Q: The target is a GGDEF domain-containing protein from Campylobacter sputorum, possibly just one domain of it: MRGGGVLSIIILDADNFKCVNDEFGHNVGDNVLIALSNVLKENIRTDDIICRIGGDEFLIICPYTNKSGALKLAKHLLKAINSIKIILGKRNSKKIYWQGSASLGVASSEDNAKSFQDLIKIADIKMYKAKNSGRNCVR

The starting binder is a nanobody, numbered sequentially rather than by an antibody scheme: QVQLQESGGGLVQAGGSLRLSCKASGIISSNTIMTWYRQAPGKERELVALIAGERSRFTVDSVKGRFTISRDNVQNTVYLEMNNLKPEDTAVYYCNAFAIGTAKFYWGQGTQVTVSS

Modelled complex:
Amino acid sequence: MRGGGVLSIIILDADNFKCVNDEFGHNVGDNVLIALSNVLKENIRTDDIICRIGGDEFLIICPYTNKSGALKLAKHLLKAINSIKIILGKRNSKKIYWQGSASLGVASSEDNAKSFQDLIKIADIKMYKAKNSGRNCVR
Amino acid sequence: QVQLQESGGGLVQAGGSLRLSCKASGIISSNTIMTWYRQAPGKERELVALIAGERSRFTVDSVKGRFTISRDNVQNTVYLEMNNLKPEDTAVYYCNAFAIGTAKFYWGQGTQVTVSS
Repeated sequence: MRGGGVLSIIILDADNFKCVNDEFGHNVGDNVLIALSNVLKENIRTDDIICRIGGDEFLIICPYTNKSGALKLAKHLLKAINSIKIILGKRNSKKIYWQGSASLGVASSEDNAKSFQDLIKIADIKMYKAKNSGRNCVR
Repeated sequence: QVQLQESGGGLVQAGGSLRLSCKASGIISSNTIMTWYRQAPGKERELVALIAGERSRFTVDSVKGRFTISRDNVQNTVYLEMNNLKPEDTAVYYCNAFAIGTAKFYWGQGTQVTVSS
């Protein structure tokens, strides 16, 4: 029987994904999303849940995980994402790659989040700050 | 689009048990995050329990070991099993759905739980 505790979430956005679709087409963009989804699935715990919430946005729900644990997971996920390299196409006979990169925001019920909606809002704000801080980071 | 109907509330003596149900009129999938909230008289609505996917569950400290959330995707229903009820559990209990694909929240109308001393 499960008791109470801390709930944390991670929202992440693939860096520069719109450019991939615009320049190389949606089929190539889908390959990026598949690779990203697979890496996330391989690097979360059994009780964690990954959900795609937008075109290039993912939500990770981390039950019974405090803020420190969720930050550690988010940093681990970013390292795993940084290992992704997807061929996008060719330009002037040279292969062009997407080097895995994402902006992640973390929220925890420890941070005055009283509802799941609050967690989403806080994590989204943090993810946006990561994008504005130069991308490829966790906030 | 998604309509939620809570049931199973009522009057129960302290130490008793109830099972709340939340039936959805739309499709609830493993991609829908279901939550129970409660609101006691004069207090703000507070999170009680969450289920994501088929088995990822969370309950808050105040109900630890006493409440269990579950779902039945065939019946399109989410449950809150409430055991060892205390007077402080008296509240209107609300079901909430977060539809991941549309990022929208849906609320039920609530069901009253009253725990007498």

Where does it sit?

A: Its CDRs cover a largely hydrophobic surface that includes target L7, I49, I61, Y64 and F116, while framework Y37 hydrogen-bonds to target Q117 and the F116 backbone. All structures and binding changes here are computed, not measured.

Q: Binder A103, in CDR3, has no steady target contact. True or false: the A103R variant would outperform the starting sequence.

A: True, it is predicted to bind better, and it becomes the parent sequence. Arginine forms a salt bridge with target E57. The benefit may come from reaching the target at all, rather than from charge specifically.

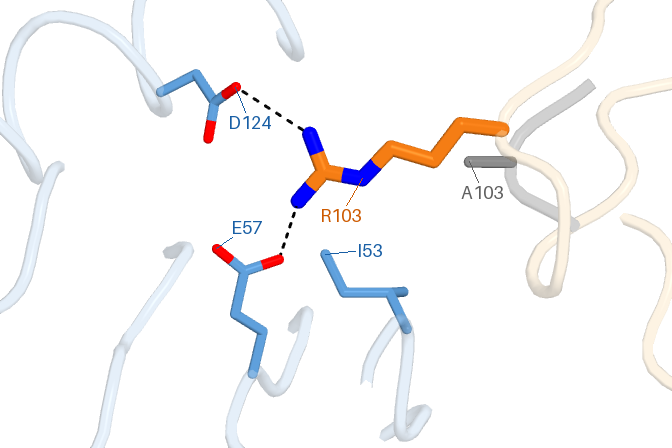
A103R, with the old side chain in gray, the new one in orange, and target I53, E57 and D124 in blue. Dashes in these pictures mark polar contacts in a single prediction; a bond that most other predictions lack is treated as absent in the text.

Q: F98 in CDR3 rests against target F116 and I120. Would F98Y make a stronger or weaker candidate?

A: Neither; it seems equivalent in the prediction, so F98 stays. Tyrosine keeps both contacts, suggesting that its hydroxyl adds little.

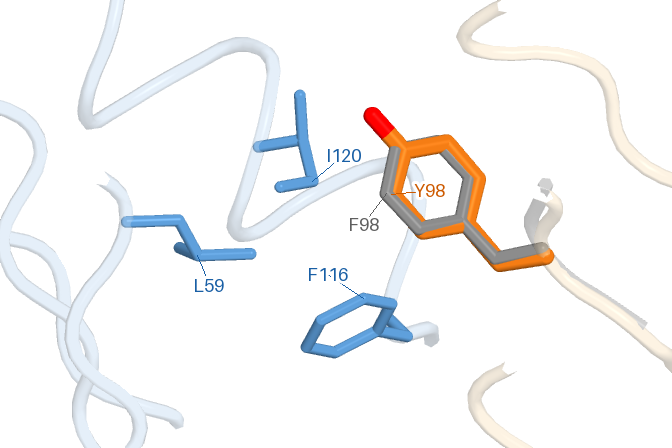
F98Y beside target L59, F116 and I120.

Q: F105 in CDR3 lies against target F116 and Q117. F105W: keep or toss?

A: Toss; predicted binding worsens. Tryptophan retains those neighbors and also reaches target I120, but the larger ring may be awkward to accommodate.

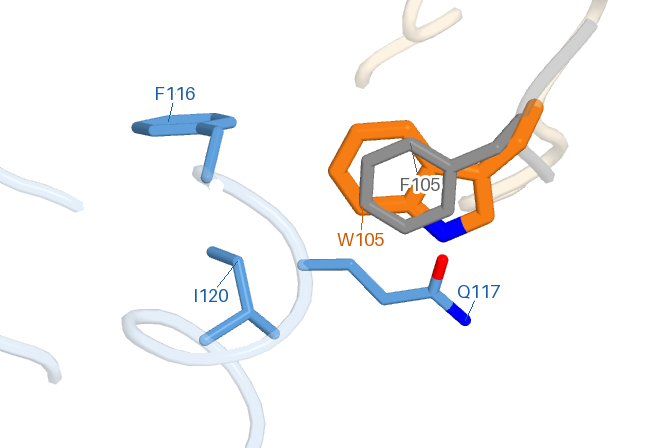
F105W with target F116, Q117 and I120.

Q: L50 in CDR2 also meets target F116. What happens to binding with L50V?

A: It is predicted to get much weaker, so leucine stays. Valine loses target F116 and only grazes L7. It is probably too short to fill this hydrophobic space.

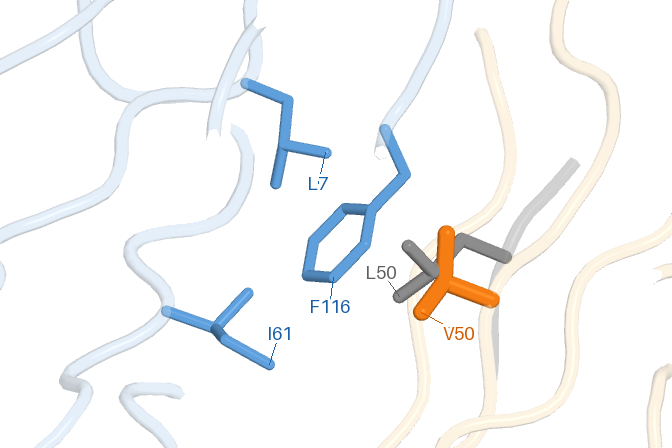
L50V among target L7, I61 and F116.

Q: R57 in CDR2 only brushes target P63 and Y64. True or false: R57G would outperform the parent sequence.

A: False, it is predicted to fall far behind and is dropped. Glycine still skims target Y64, and binder D61 gains target G4. However, binder S56 loses target D47 and I49, and binder T59 loses a hydrogen bond to target Y64. Glycine's flexibility may unsettle the loop.

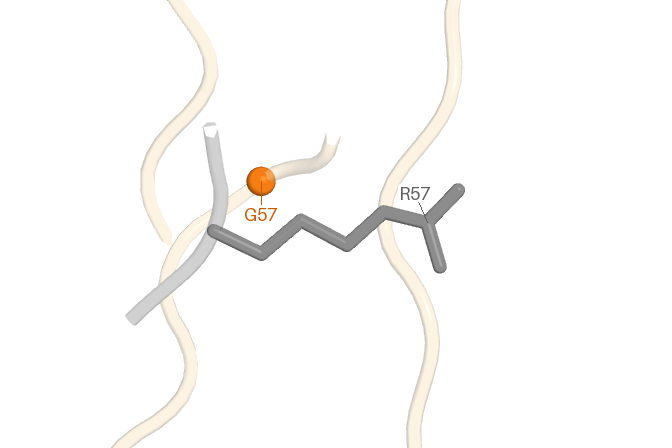
R57G, with no target residue near enough to draw.

Q: I100 in CDR3 contacts target C51 and I53. Is I100P a stronger or weaker candidate?

A: Stronger, by the prediction, and it joins A103R in the parent sequence. Proline keeps only target C51, so contacts don't explain the gain. Its ring may hold the loop in a useful shape.

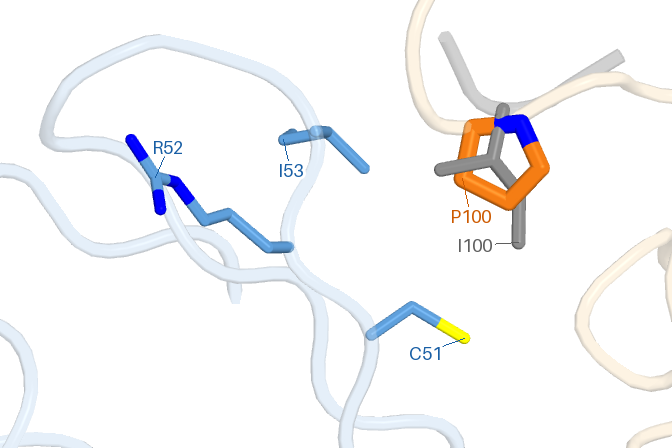
I100P near target C51, R52 and I53.

Q: In CDR2, S56 hydrogen-bonds to the target D47 backbone and touches I49, while F58 covers target G5, V6, L7, P63 and Y64. In CDR3, G101 grazes target R52 and I53. S56T/F58W/G101R: keep or toss?

A: Keep; modelled binding improves, and all three enter the parent sequence. T56 retains serine's interactions and adds packing against target D47, I61 and P63. W58 hydrogen-bonds to the target G5 backbone while covering L7, P63 and Y64. R101 lies against target R52 despite their like charges.

Binder N31, R55 and F98 also gain target C51, T46 and I53, respectively, while binder F105 loses target F116. Fuller packing may explain the improvement, but no single mutation can be credited.

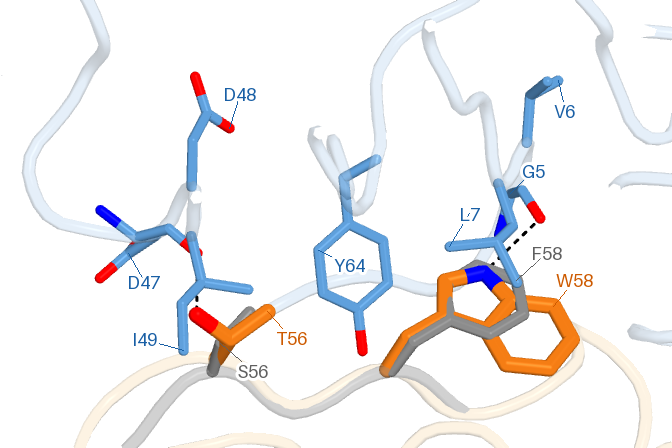
F58W and S56T with target G5, V6, L7, D47, D48, I49 and Y64.

Q: R55 in CDR2 now leans on target T46. What happens if we go with R55Y?

A: Predicted binding is roughly unchanged, so R55 stays. Tyrosine also meets target T46, and binder F105 regains target F116. The positive charge appears dispensable.

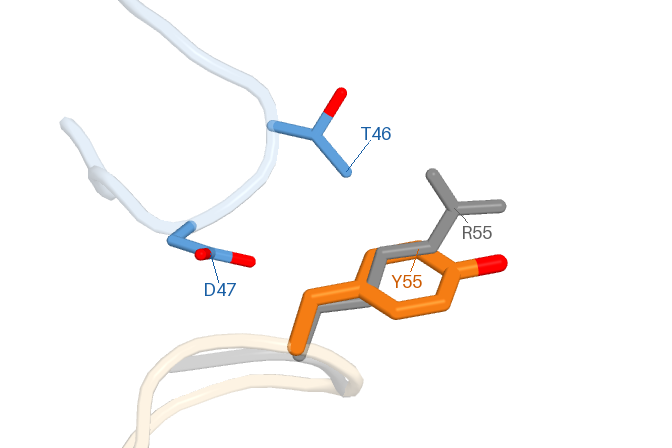
R55Y beside target T46 and D47.

Q: Binder R103 now contacts target I53 and G54 and forms salt bridges with E57 and D124. True or false: R103K would outperform the parent sequence.

A: False, the two are predicted to tie, and arginine remains. Lysine keeps everything except the bridge to target D124, which therefore seems to contribute little.

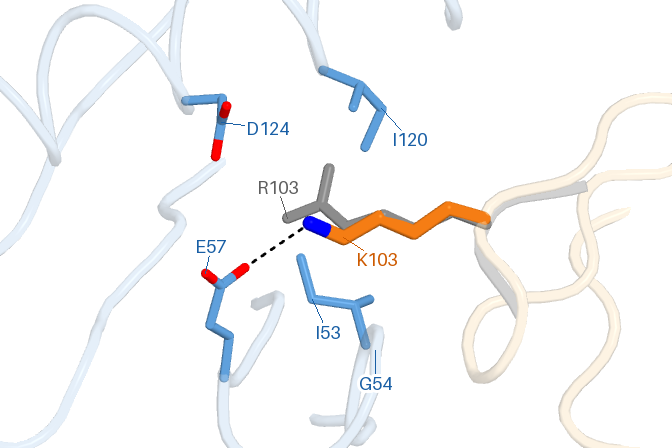
R103K with target I53, G54, E57, I120 and D124.

Q: Back at binder R55, against target T46, would R55N be stronger or weaker?

A: Neither; the predictions are about equal, and it isn't adopted. Asparagine just brushes target D47. Binder N31 loses target C51 and binder T56 loses target I61, while binder F105 regains target F116. Position 55 looks tolerant.

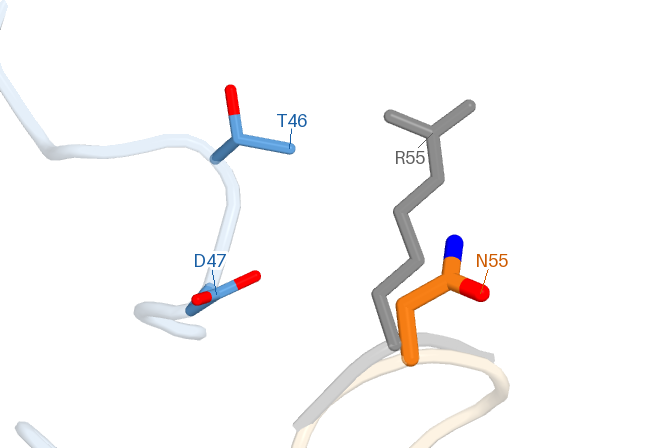
R55N near target T46 and D47.

Q: R103E reverses the binder charge that pairs with target E57 and D124. Keep or toss?

A: Either; computed binding is about the same, so the parent sequence stands. Glutamate gives up the salt bridges and sits near the like-charged target E57, but it touches target G54 and hydrogen-bonds to its backbone. A long polar side chain seems to matter more here than the sign of its charge.

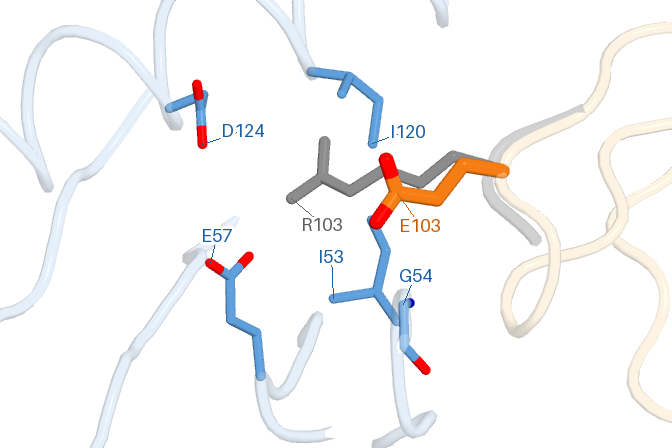
R103E among target I53, G54, E57, I120 and D124.

Q: Binder R57 skims target P63 and Y64, and T59 in CDR2 hydrogen-bonds to that tyrosine through both backbone and side chain. Binder P100 now touches target C51 and I53 and shares a backbone hydrogen bond with G54. What happens with R57G/T59V/P100R?

A: Predicted binding gets much weaker, and the variant is dropped. G57 grazes target Y64, V59 keeps only the backbone bond, and R100 contacts target R52 and I53, bonding to the R52 backbone. Binder K64 gains target Y64, but binder T56 and N31 lose target D47 and C51, respectively. R57G is a likely contributor, given its earlier effect alone, though the other mutations may hurt too.

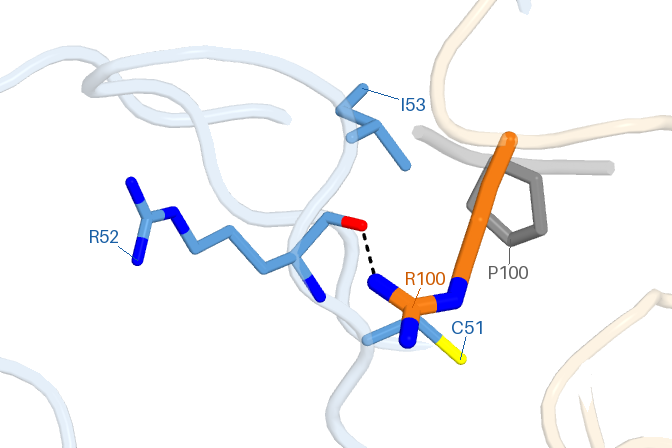
P100R beside target C51, R52 and I53.

Q: Binder L50 now meets target I61 and F116, binder F98 meets target I53, F116 and I120, and binder F105 meets target Q117. True or false: L50N/F98W/F105Y would outperform the parent sequence.

A: False, it is expected to underperform and is set aside. N50 trades its partners for target L7, W98 adds target L59, and Y105 keeps target Q117. Among other shifts, framework L47 gains target K114 and S115, while binder A52 loses target I49. A polar asparagine in a hydrophobic patch is a plausible cause, but this variant doesn't isolate it.

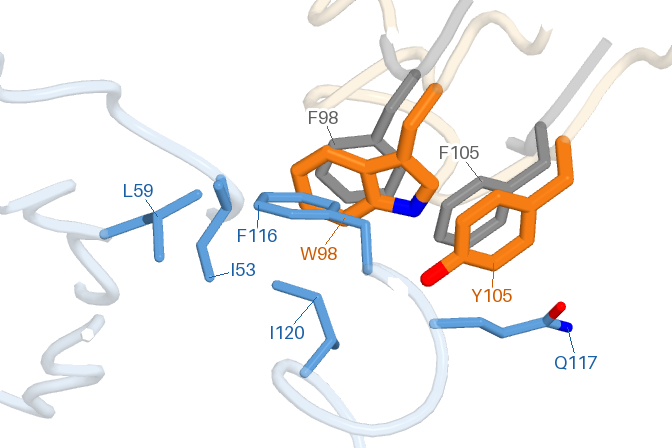
F98W and F105Y with target I53, L59, F116, Q117 and I120.

Q: N31 in CDR1 touches target C51. Would N31R be a stronger or weaker candidate?

A: Neither, as modelled, so N31 stays. Arginine instead hydrogen-bonds to the target I50 backbone. Binder F105 regains target F116 while binder P100 loses target I53, and these changes may cancel out.

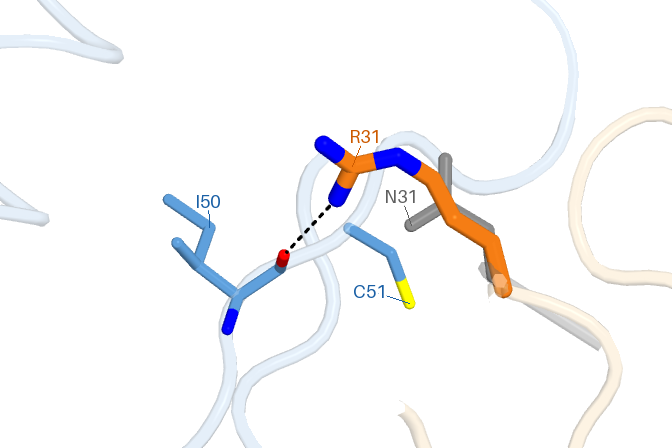
N31R near target I50 and C51.

Q: In CDR2, G53 brushes target I49, and W58 bonds to the target G5 backbone while covering L7, P63 and Y64. N96 in CDR3 grazes target Q117. G53L/W58F/N96T: keep or toss?

A: Toss; predicted binding worsens. L53 settles against target I49, F58 exchanges the hydrogen bond for packing against target G5 and V6, and T96 has no steady contact. Elsewhere, framework L47 gains a backbone bond with target K114 and binder F105 regains target F116, but packing is lost at binder N31, R55 and T56. Losing tryptophan's bond may matter, though the mutations' effects can't be separated.

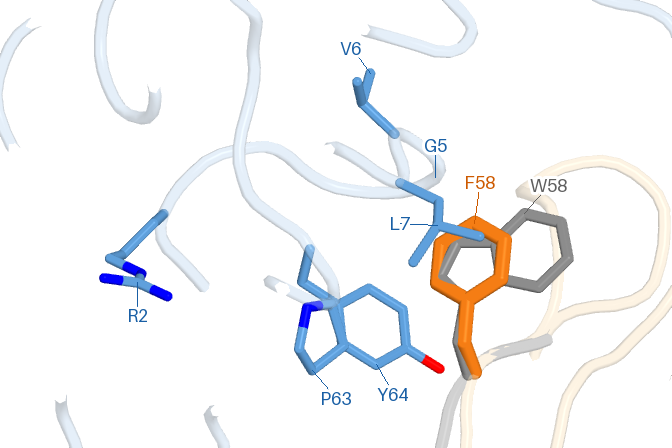
W58F with target R2, G5, V6, L7, P63 and Y64.

Q: Binder F105 rests on target Q117. What happens with F105Y alone?

A: Very little; predicted binding is roughly unchanged, and F105 stays. Tyrosine keeps that contact, while binder L47 gains target S115 and binder T56 loses its packing against target D47. This suggests the decline with L50N/F98W/F105Y involves one or both of the other mutations.

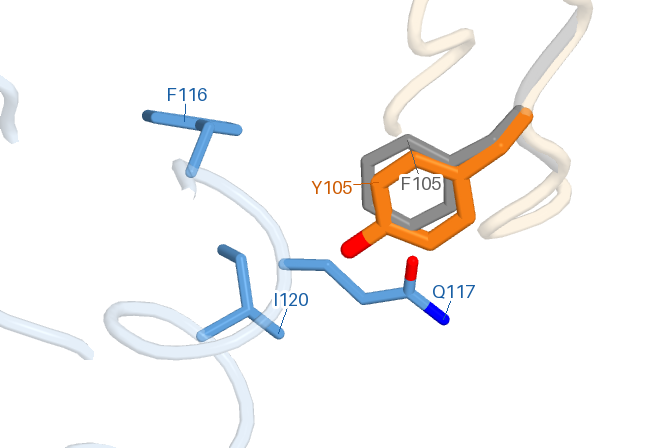
F105Y beside target F116, Q117 and I120.

Q: F105T removes the binder ring lying against target Q117. True or false: it would outperform the parent sequence.

A: False, a tie is predicted, and the parent sequence is retained. Threonine hydrogen-bonds to target Q117, while binder R55 loses target T46. A small polar residue can apparently stand in for the ring.

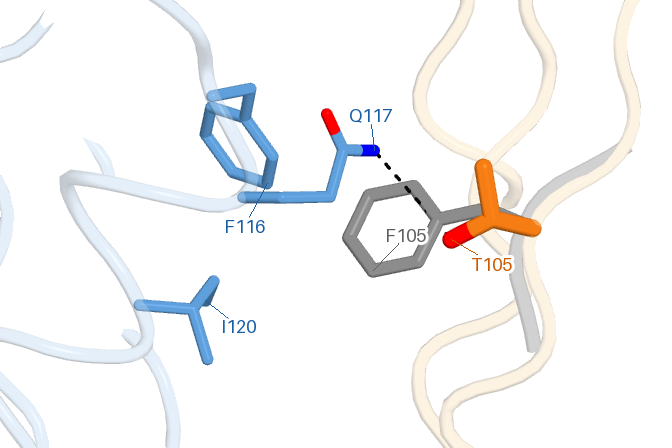
F105T near target F116, Q117 and I120.

Q: Which design comes out best overall?

A: S56T/F58W/I100P/G101R/A103R, which has a confidently modelled interface and is predicted to bind far better than the start: QVQLQESGGGLVQAGGSLRLSCKASGIISSNTIMTWYRQAPGKERELVALIAGERTRWTVDSVKGRFTISRDNVQNTVYLEMNNLKPEDTAVYYCNAFAPRTRKFYWGQGTQVTVSS

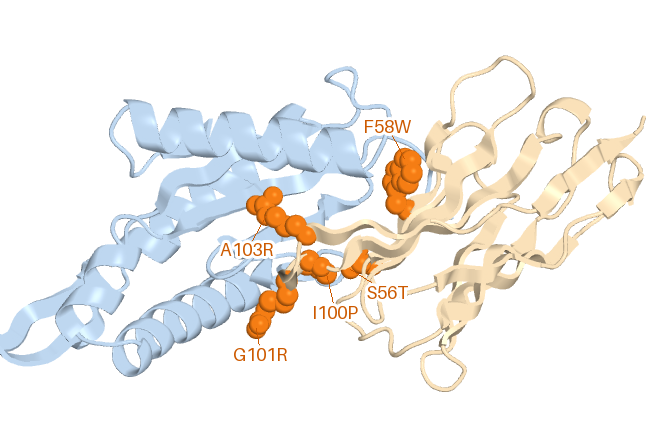
The whole final complex, with the target in pale blue, the binder in pale orange and the mutated side chains as orange spheres.

Q: What does this target want from a binder?

A: The predictions favor a hydrophobic center, with binder I33, L50 and an aromatic residue at 98 around target F116, and binder Y37 supplying hydrogen bonds alongside. In CDR2, they favor T56 and W58, which combine packing with bonds to the target backbone, though their gain comes jointly with R101. Binder T59 holds target Y64. In CDR3, they favor proline at 100 and a long polar residue of either charge at 103.

Binder positions 31 and 55 tolerate the substitutions tried, and 105 accepts tyrosine or threonine. The predictions argue against tryptophan at 105, and most strongly against shortening L50 to valine or placing glycine at 57, even though that position makes little direct contact with the target.